Fitting a minibinder to a DUF4468 domain-containing protein

How does a small helical protein hold on to a surface where lysine and arginine sit among aromatic rings and exposed backbone? Every polar group it covers gives up water and needs a new partner, while the nonpolar groups need a close fit. That is the problem posed by our target, a DUF4468 domain-containing protein from Flavobacteriaceae.

The target sequence is: MKKIPLLLLLISSSLFSQKYLDSLYNFKLIEKQITWQKVFTNIDSSKINSHLATTEFSSTLKKLKTSFTGRTVNTQKRVVKNHPYFATFGFDGFCKIEIKSNKFRVTLKDIYFRGPTIQVYGVQNKQDYPLQNNVIKKNQIKNSKRNNRLLKKLDSIINSKFTIKEEKKDDW

Our 74-residue binder starts as: DEEKKKKFEEAHRLALRVLRELLSGNPEYKERFEELKERYDELDDAFDGDDPFGDEMLNEIEMLMHIIQNQMKA

Folding the sequences together gives this model.
């Protein structure tokens, strides 16, 4: 009983959200790089090739024996309405998809938001924003309110690109 | 609230100053860019998520910091 106050203190401290995280949603640090990674289970491996071939985002991936690899097509569609600025552009990333009997794992890394080229005092500036530089601080995910809001939306969009849905039949 | 708006505006002016110094070849931009990064981190840390003015100012500062970083790599 004499250690109950210490235990309560430890429980209390664990209830507060940490500002610097090793993972958030399906994002984590792999080799110090922010990486989106998810395993999709209960999926017929034959449907994977069909889905990836018909999805523009993954249309540039090179097919190997049990995997796909390469840089995705840029989405050319804003992730956020206005904030943060860099996520008002489309993104692309380096993708690897690993296939086993009834599951596959998607790894998306080196994510960039691609903006227009602008001129600043006669010097051209390409607006290419690495996700890494904008959300990683001290080798961790900085869980600011702006970063959390962004990563939540980005997680949802990436997840939707690789979620394989049952075919809907047109009754017409 | 007025103090908060002043801090955002000061950071935005600092960002413009860093960019102007960089483009004019003034080496003082390097030290001011480190100050800008610190100021941005403080404002981002203090951002409460329901402040349209702060959200917009952070956007503009972020864009300027990115332009500065790209120019430094040239």
């Amino acid at each position: 009983m004499k250690k109950i106050p210490l235990l309560l203190l430890l429980i209390s401290s664990s209830l507060f959200s940490q500002k610097y995280l090793d993972s958030l949603y399906n994002f984590k640090l792999i080799e110090k790089q922010i990486t989106w990674q998810k395993v999709f289970t209960n999926i017929d491996s034959s449907k994977i090739n069909s889905h990836l071939a018909t999805t523009e985002f993954s249309s540039t991936l090179k097919k190997l024996k049990t995997s796909f690899t390469g840089r995705t097509v840029n989405t050319q569609k804003r992730v956020v309405k206005n904030h943060p600025y860099f996520a008002t552009f489309g993104f692309d990333g380096f993708c690897k998809i690993e296939i086993k009997s009834n599951k596959f794992r998607v790894t998306l890394k080196d994510i960039y938001f691609r903006g227009p080229t602008i001129q600043v005092y006669g010097v051209q500036n390409k607006q290419d924003y690495p996700l890494q530089n904008n959300v990683i601080k001290k080798n961790q995910i900085k869980n600011s309110k702006r970063n959390n809001r962004l990563l939540k939306k980005l997680d949802s969009i990436i997840n939707s690109k690789f979620t394989i849905k049952e075919e809907k039949k047109d009754d017409w | 609230d007025e103090e908060k708006k002043k801090k955002f505006e000061e950071a935005h002016r600092l960002a413009l100053r860093v960019l102007r110094e960089l483009l004019s070849g003034n080496p003082e931009y390097k030290e001011r860019f480190e100050e800008l990064k610190e100021r941005y981190d403080e404002l981002d840390d203090a951002f409460d998520g329901d402040d349209p003015f702060g959200d917009e100012m952070l956007n503009e500062i972020e864009m300027l910091m990115h332009i500065i970083q790209n120019q430094m790599k040239a």

All the structures and outcomes here are computed predictions, and none has been checked by experiment. Each step makes one or more edits to the binder and is compared with the best design so far.

We begin with F47->E, in a binder loop where the phenylalanine rests against target R146. The edit is predicted to be harmless, with no gain, so we leave it behind. Glutamate finds no lasting partner, and salt bridges from binder D41 to target K142 and binder D45 to target K19 disappear. The ring seems dispensable.

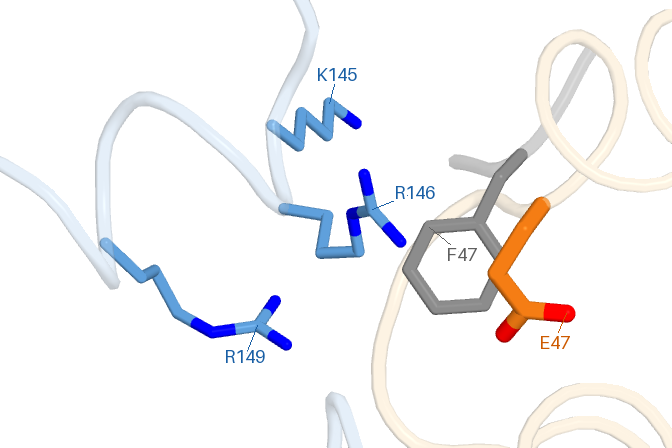
F47->E near target K145, R146 and R149, with the old side chain gray, the new one orange and target residues blue. Dashes in these pictures mark polar contacts in a single prediction; the description keeps to bonds found in a majority of the models.

Next come R20->Y in helix 1 and I67->M in helix 3. The arginine grazes target Y121, and the isoleucine lies against target V120 and N125. The pair is predicted to be harmful. Methionine keeps the same partners, tyrosine has no steady one, and binder N59 stops packing against target H83. Either edit could be responsible.

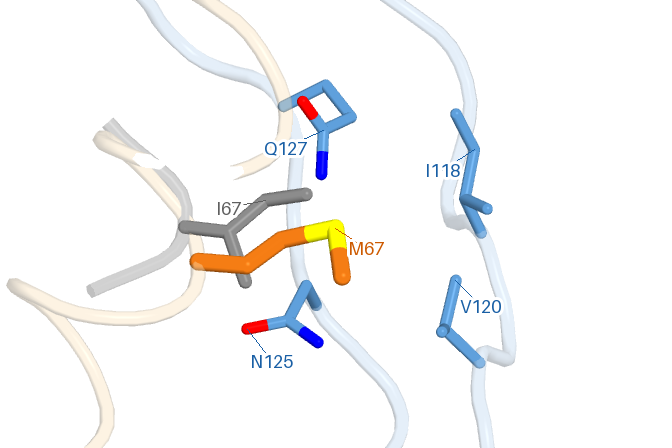
I67->M among target I118, V120, N125 and Q127.

Step three is L16->V, at a helix 1 leucine with no steady target contact. This is predicted to be helpful, and we carry it forward. Valine packs against target Y121, perhaps because a shorter side chain lets that ring settle against the helix.

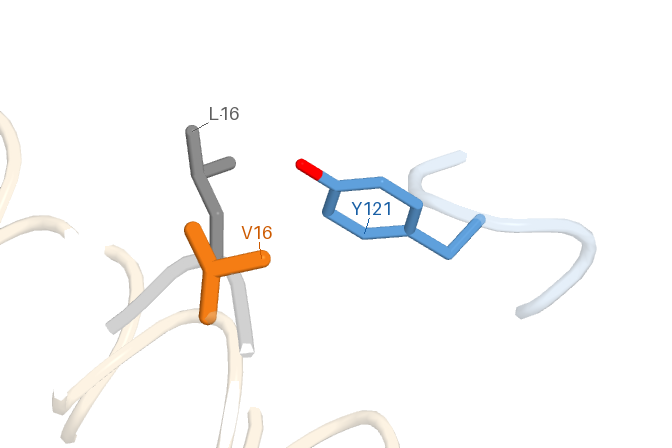
L16->V beside target Y121.

Now take E31->K and L43->M in helix 2, with Q69->E in helix 3. Only the glutamine reaches the target, brushing N133. The prediction is that the set is harmless but no better, and it is not kept. The new glutamate still only brushes N133 and the others stay out of contact, which may explain the indifference, although binder E56 loses its packing against target H83.

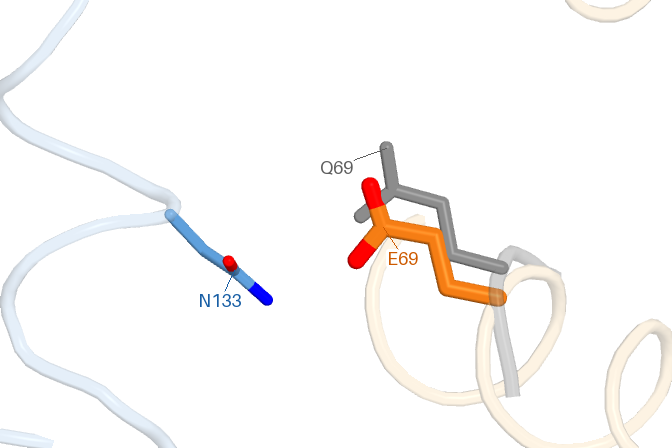
Q69->E beside target N133.

Step five combines V16->E, F47->H and, in helix 3, E62->Q. The valine touches target Y121, while the phenylalanine packs against target R146 and the glutamate forms a salt bridge with it. These too are predicted to be harmless, leaving the best design so far unchanged. Binder E16 hydrogen-bonds to Y121, H47 stays against R146, and Q62 turns to pack against target F86 and hydrogen-bond to target N134. Gains and losses may simply cancel.

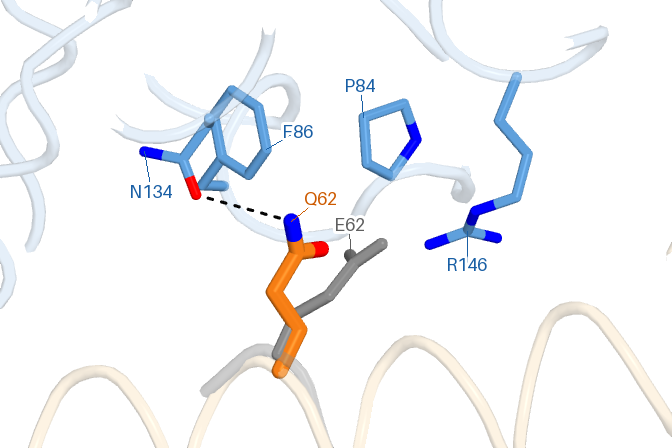
E62->Q with target P84, F86, N134 and R146.

Consider R20->N with E56->D. The arginine skims target Y121, and the glutamate, in helix 3, leans on target H83. Together they are predicted to be harmful. Asparagine makes no steady contact, and the shorter aspartate only grazes target N82. Despite new contacts elsewhere, binder F47 and D55 lose interactions with target R146, a possible cause. Both steps that replace binder R20 fare worse, but neither isolates it.

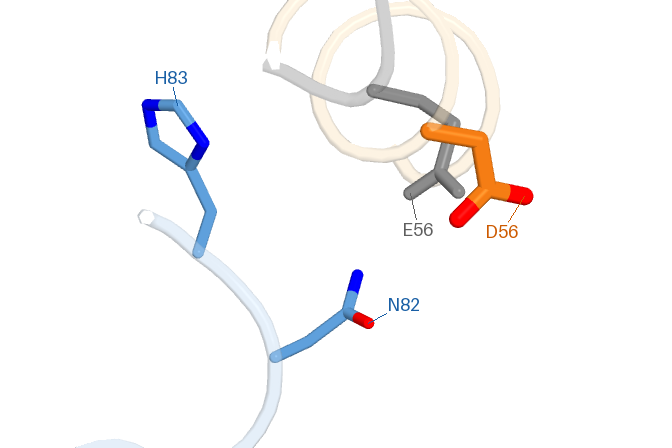
E56->D near target N82 and H83.

Step seven changes the end of helix 3 with H66->R, N70->K and Q71->Y. The histidine lies against target Y129, the asparagine hydrogen-bonds to target N125, and the glutamine touches target V123. The result is predicted to be very harmful. The binder can no longer be placed reliably, so there are no new contacts to read. Possibly the larger side chains crowd the target's strands.

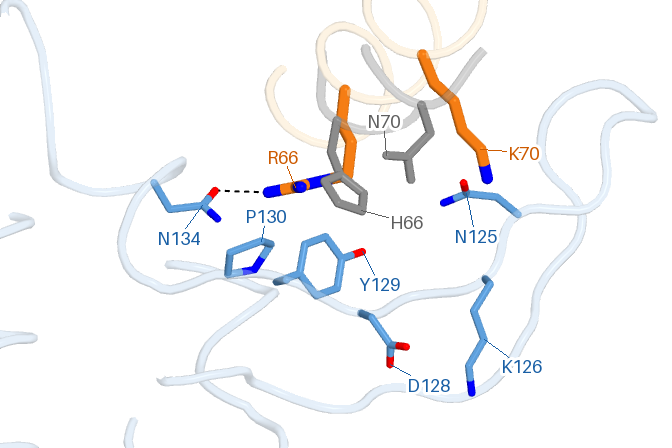
H66->R and N70->K with target N125, K126, D128 and Y129.

We turn to N59->R in helix 3. This asparagine hydrogen-bonds to target H83 and R146 and to the backbone of target N82 and Y85, while nestling against H83, P84 and Y85. Replacing it with arginine is predicted to be harmful. Only the packing against Y85 survives, and other binder contacts rearrange. A long, positive side chain probably suits neither this snug site nor the neighboring R146.

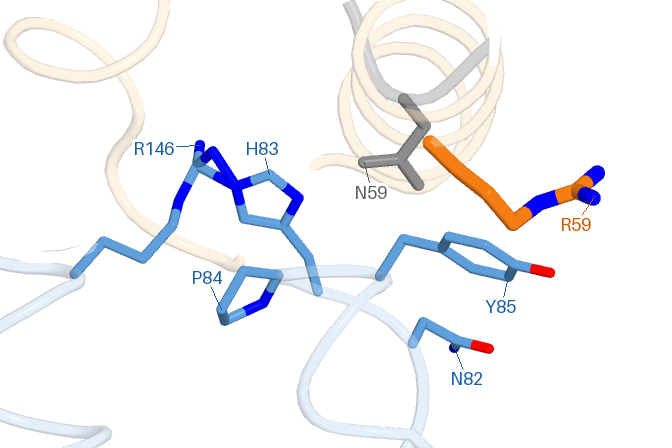
N59->R with target N82, H83, P84, Y85 and R146.

Step nine is D55->N, also in helix 3. The aspartate touches target H83, forms salt bridges with target R146 and R149, and has a backbone hydrogen bond to R146. Removing its charge is predicted to be harmless, though without benefit, so the edit is set aside. Asparagine retains just the H83 contact, while binder H66 gains a hydrogen bond to target N125. Those salt bridges apparently add little net value.

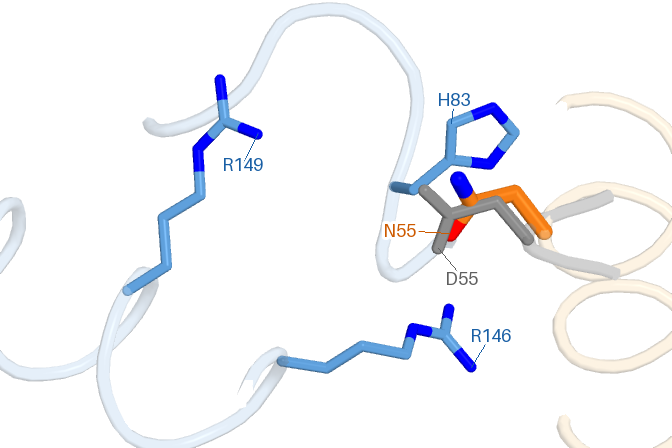
D55->N near target H83, R146 and R149.

Now N59->R returns alongside L58->D. The leucine rests on target R146, and the asparagine holds its network around target H83 and Y85. This combination is predicted to be harmful. Aspartate packs against H83 and hydrogen-bonds to it, but arginine again keeps only Y85. The new bond seems unable to make up for the lost network.

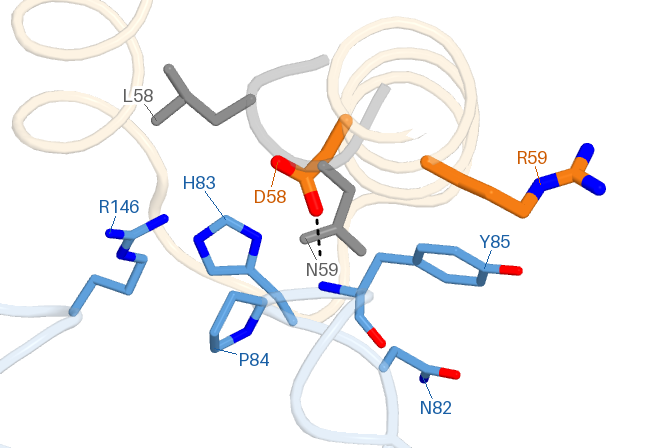
N59->R and L58->D with target N82, H83, P84, Y85 and R146.

Step eleven brings E56->Q, H66->M and Q71->D, at residues touching target H83, Y129 and V123, respectively. The edits are predicted to be harmful. Binder Q56 hardly reaches H83, yet M66 spreads over target Y85, F86 and Y129, and D71 hydrogen-bonds to target N125. The contacts do not readily explain the decline.

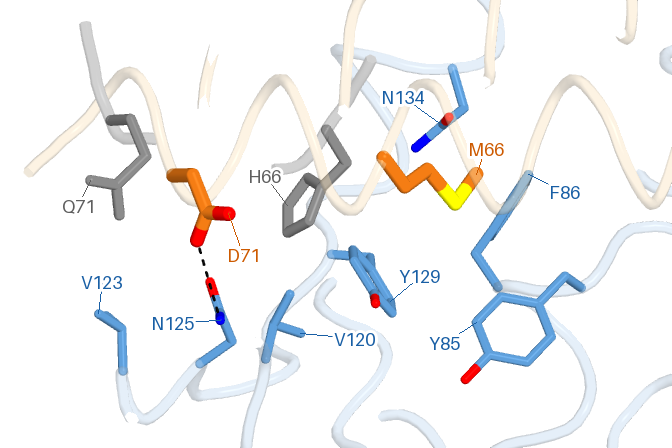
H66->M and Q71->D with target Y85, F86, V123, N125 and Y129.

Next, three familiar edits meet: D55->N, E62->Q and Q69->E. Both old acids form salt bridges with target R146, the aspartate also reaches target H83 and R149, and the glutamine brushes target N133. Together they are predicted to be helpful, giving a new best design so far. Binder N55 keeps H83, Q62 packs against target F86 and hydrogen-bonds to target N134, and E69 has no steady partner. Each edit appeared earlier in a neutral step, so the benefit may depend on the combination, perhaps through less crowding of negative charge.

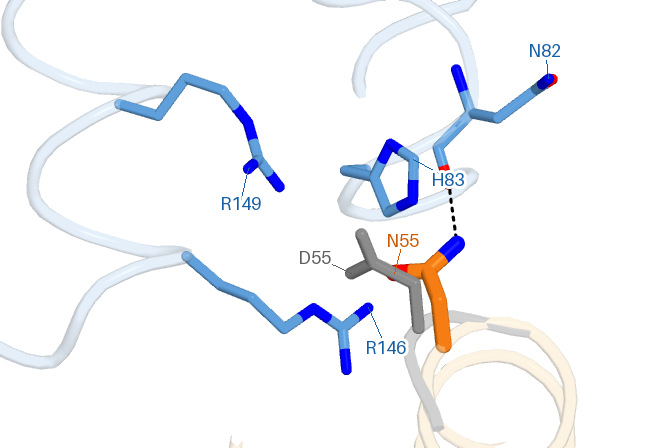
D55->N with target N82, H83, R146 and R149.

Step thirteen pairs F47->I with N59->D. The phenylalanine lies on target R146. The asparagine now packs against target Y85 and hydrogen-bonds to R146 and the backbone of target N82 and Y85. The pair is predicted to be helpful, and both edits stay. Isoleucine only skims target K145 and R146. Aspartate fits against target H83, P84 and Y85, hydrogen-bonds to H83 and the Y85 backbone, and forms a salt bridge with R146. Adding charge without bulk is a plausible reason, though the edits are not separated.

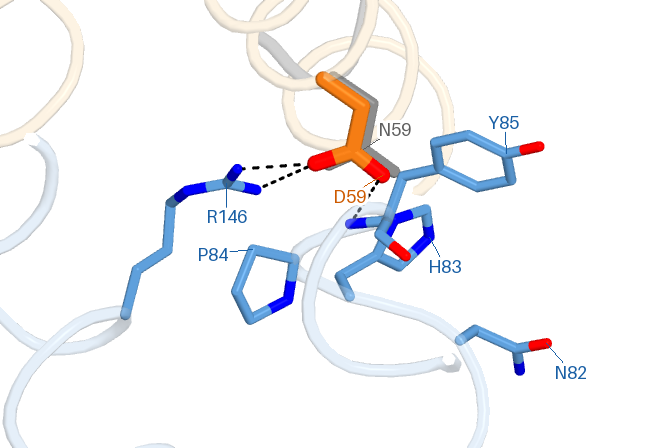
N59->D among target N82, H83, P84, Y85 and R146.

Then comes D59->Y alone, replacing the aspartate that links target H83, P84, Y85 and R146. It is predicted to be severely harmful. Tyrosine keeps only the packing against Y85, and binder Q62 loses a hydrogen bond to R146. As with arginine, a large side chain seems unable to make the close polar contacts here.

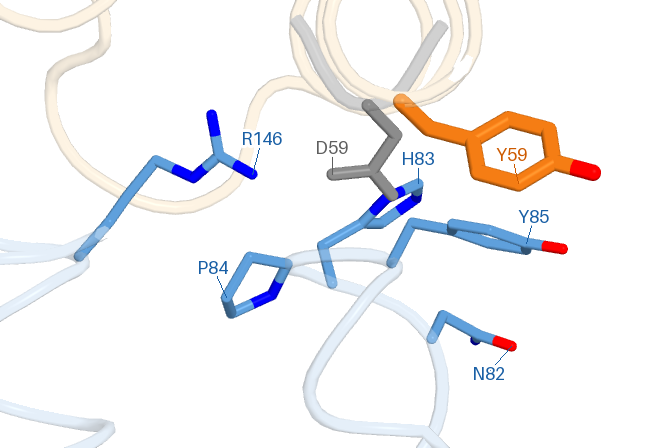
D59->Y among target N82, H83, P84, Y85 and R146.

Step fifteen makes R32->G and D45->Y in helix 2, plus I67->A. The arginine has no steady target contact, the aspartate forms salt bridges with target K19 and K142, and the isoleucine touches target V120 and N125. This set is predicted to be helpful and is carried forward. Tyrosine lies against target K19, Y20, K142, N143 and S144, hydrogen-bonding to the backbone of K19 and N143. Alanine keeps the isoleucine's partners, and glycine has none. The tyrosine's broad fit is the likeliest explanation, but the other edits may contribute.

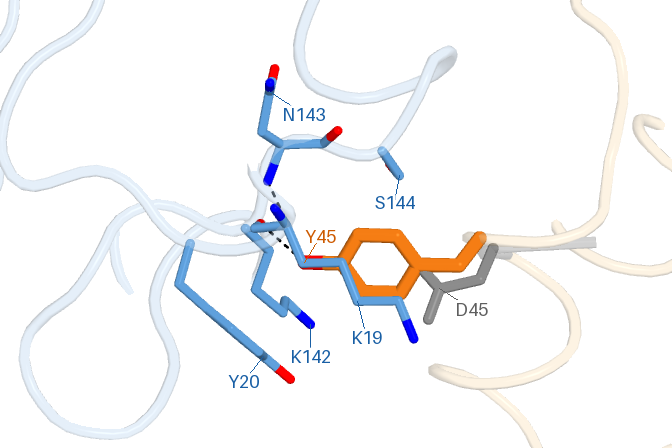
D45->Y with target K19, Y20, K142, N143 and S144.

Now consider Y40->F in helix 2, G49->N in the loop, and L58->M. The tyrosine grazes target R146, the glycine grazes target K145, and the leucine packs against R146. The prediction is that these are very harmful. Asparagine gains hydrogen bonds to the backbone of K145 and R146 and touches target R149, but phenylalanine loses R146 and methionine scarcely reaches it. Weaker support for that arginine, or the loss of glycine's flexibility, could outweigh the new bonds.

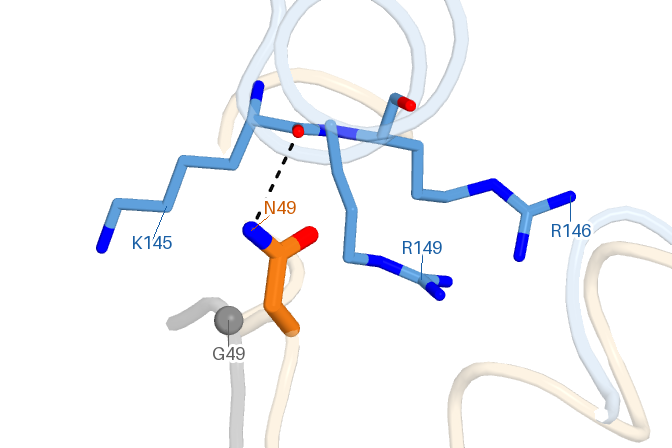
G49->N near target K145, R146 and R149, with the old binder laid onto the new pose.

Step seventeen is Y45->F, N55->F and Q71->N. The tyrosine bonds to the backbone of target K19 and N143, the asparagine touches target H83 and bonds to target R146, and the glutamine rests on target V123. The trio is predicted to be harmful. Both phenylalanines pack but lack the old hydrogen bonds, and binder N71 almost loses V123. Packing alone may be a poor substitute for those polar contacts.

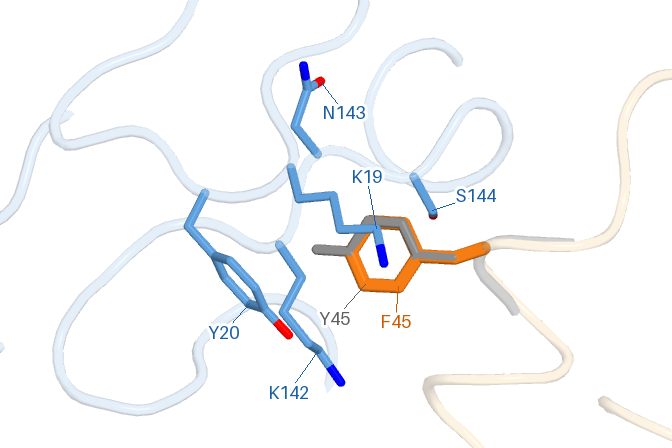
Y45->F with target K19, Y20, K142, N143 and S144.

Step eighteen combines D59->E, A67->P and E69->D. The aspartate holds target H83, P84, Y85 and R146, the alanine touches target V120 and N125, and the glutamate brushes target N133. This is predicted to be highly harmful, and no reliable arrangement of the complex emerges. Proline may disrupt helix 3, and glutamate may be too long for position 59.

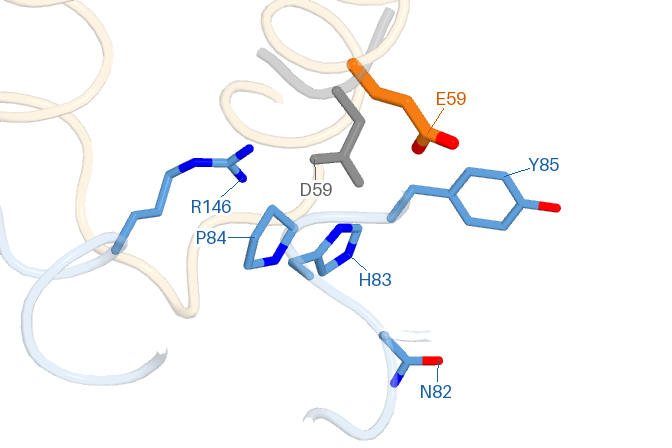
D59->E near target N82, H83, P84, Y85 and R146, with the variant laid onto the earlier design's pose.

The best design overall is therefore the one from step fifteen, carrying L16->V, R32->G, D45->Y, F47->I, D55->N, N59->D, E62->Q, I67->A and Q69->E. It is predicted to be far better than the start, with a confidently modelled interface.

Its sequence is: DEEKKKKFEEAHRLAVRVLRELLSGNPEYKEGFEELKERYDELDYAIDGDDPFGNEMLDEIQMLMHAIENQMKA

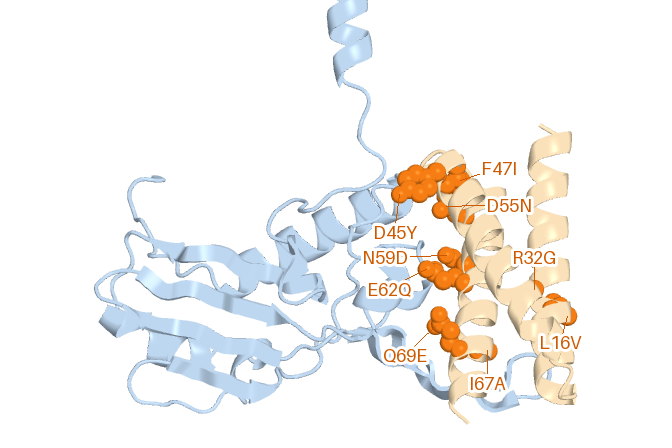
The whole final complex, with the target pale blue, the binder pale orange and side chains that differ from the start as orange spheres.

So what does this target want? The predictions favor a short polar side chain at binder position 59, aspartate in the best design, joining the target's H83 to Y85 stretch with its R146. Around it, they favor neutral amides together at binder positions 55 and 62, with leucine retained at 58. At binder position 45 they favor tyrosine, whose ring packs between target loops while its hydroxyl can bond to backbone. Along the target's strands, they favor valine at binder position 16 against target Y121, accept alanine at 67, and retain binder H66, N70 and Q71. Of the gains, only the valine is isolated, so the rest are best read as combinations.

The predictions argue most directly against long or bulky residues at binder position 59. More tentatively, they discourage enlarging the end of helix 3, putting proline within it, or replacing binder R20, Y40 or G49. They also give no reason to collect contacts for their own sake, since a design here can shed salt bridges and improve, or gain hydrogen bonds and decline.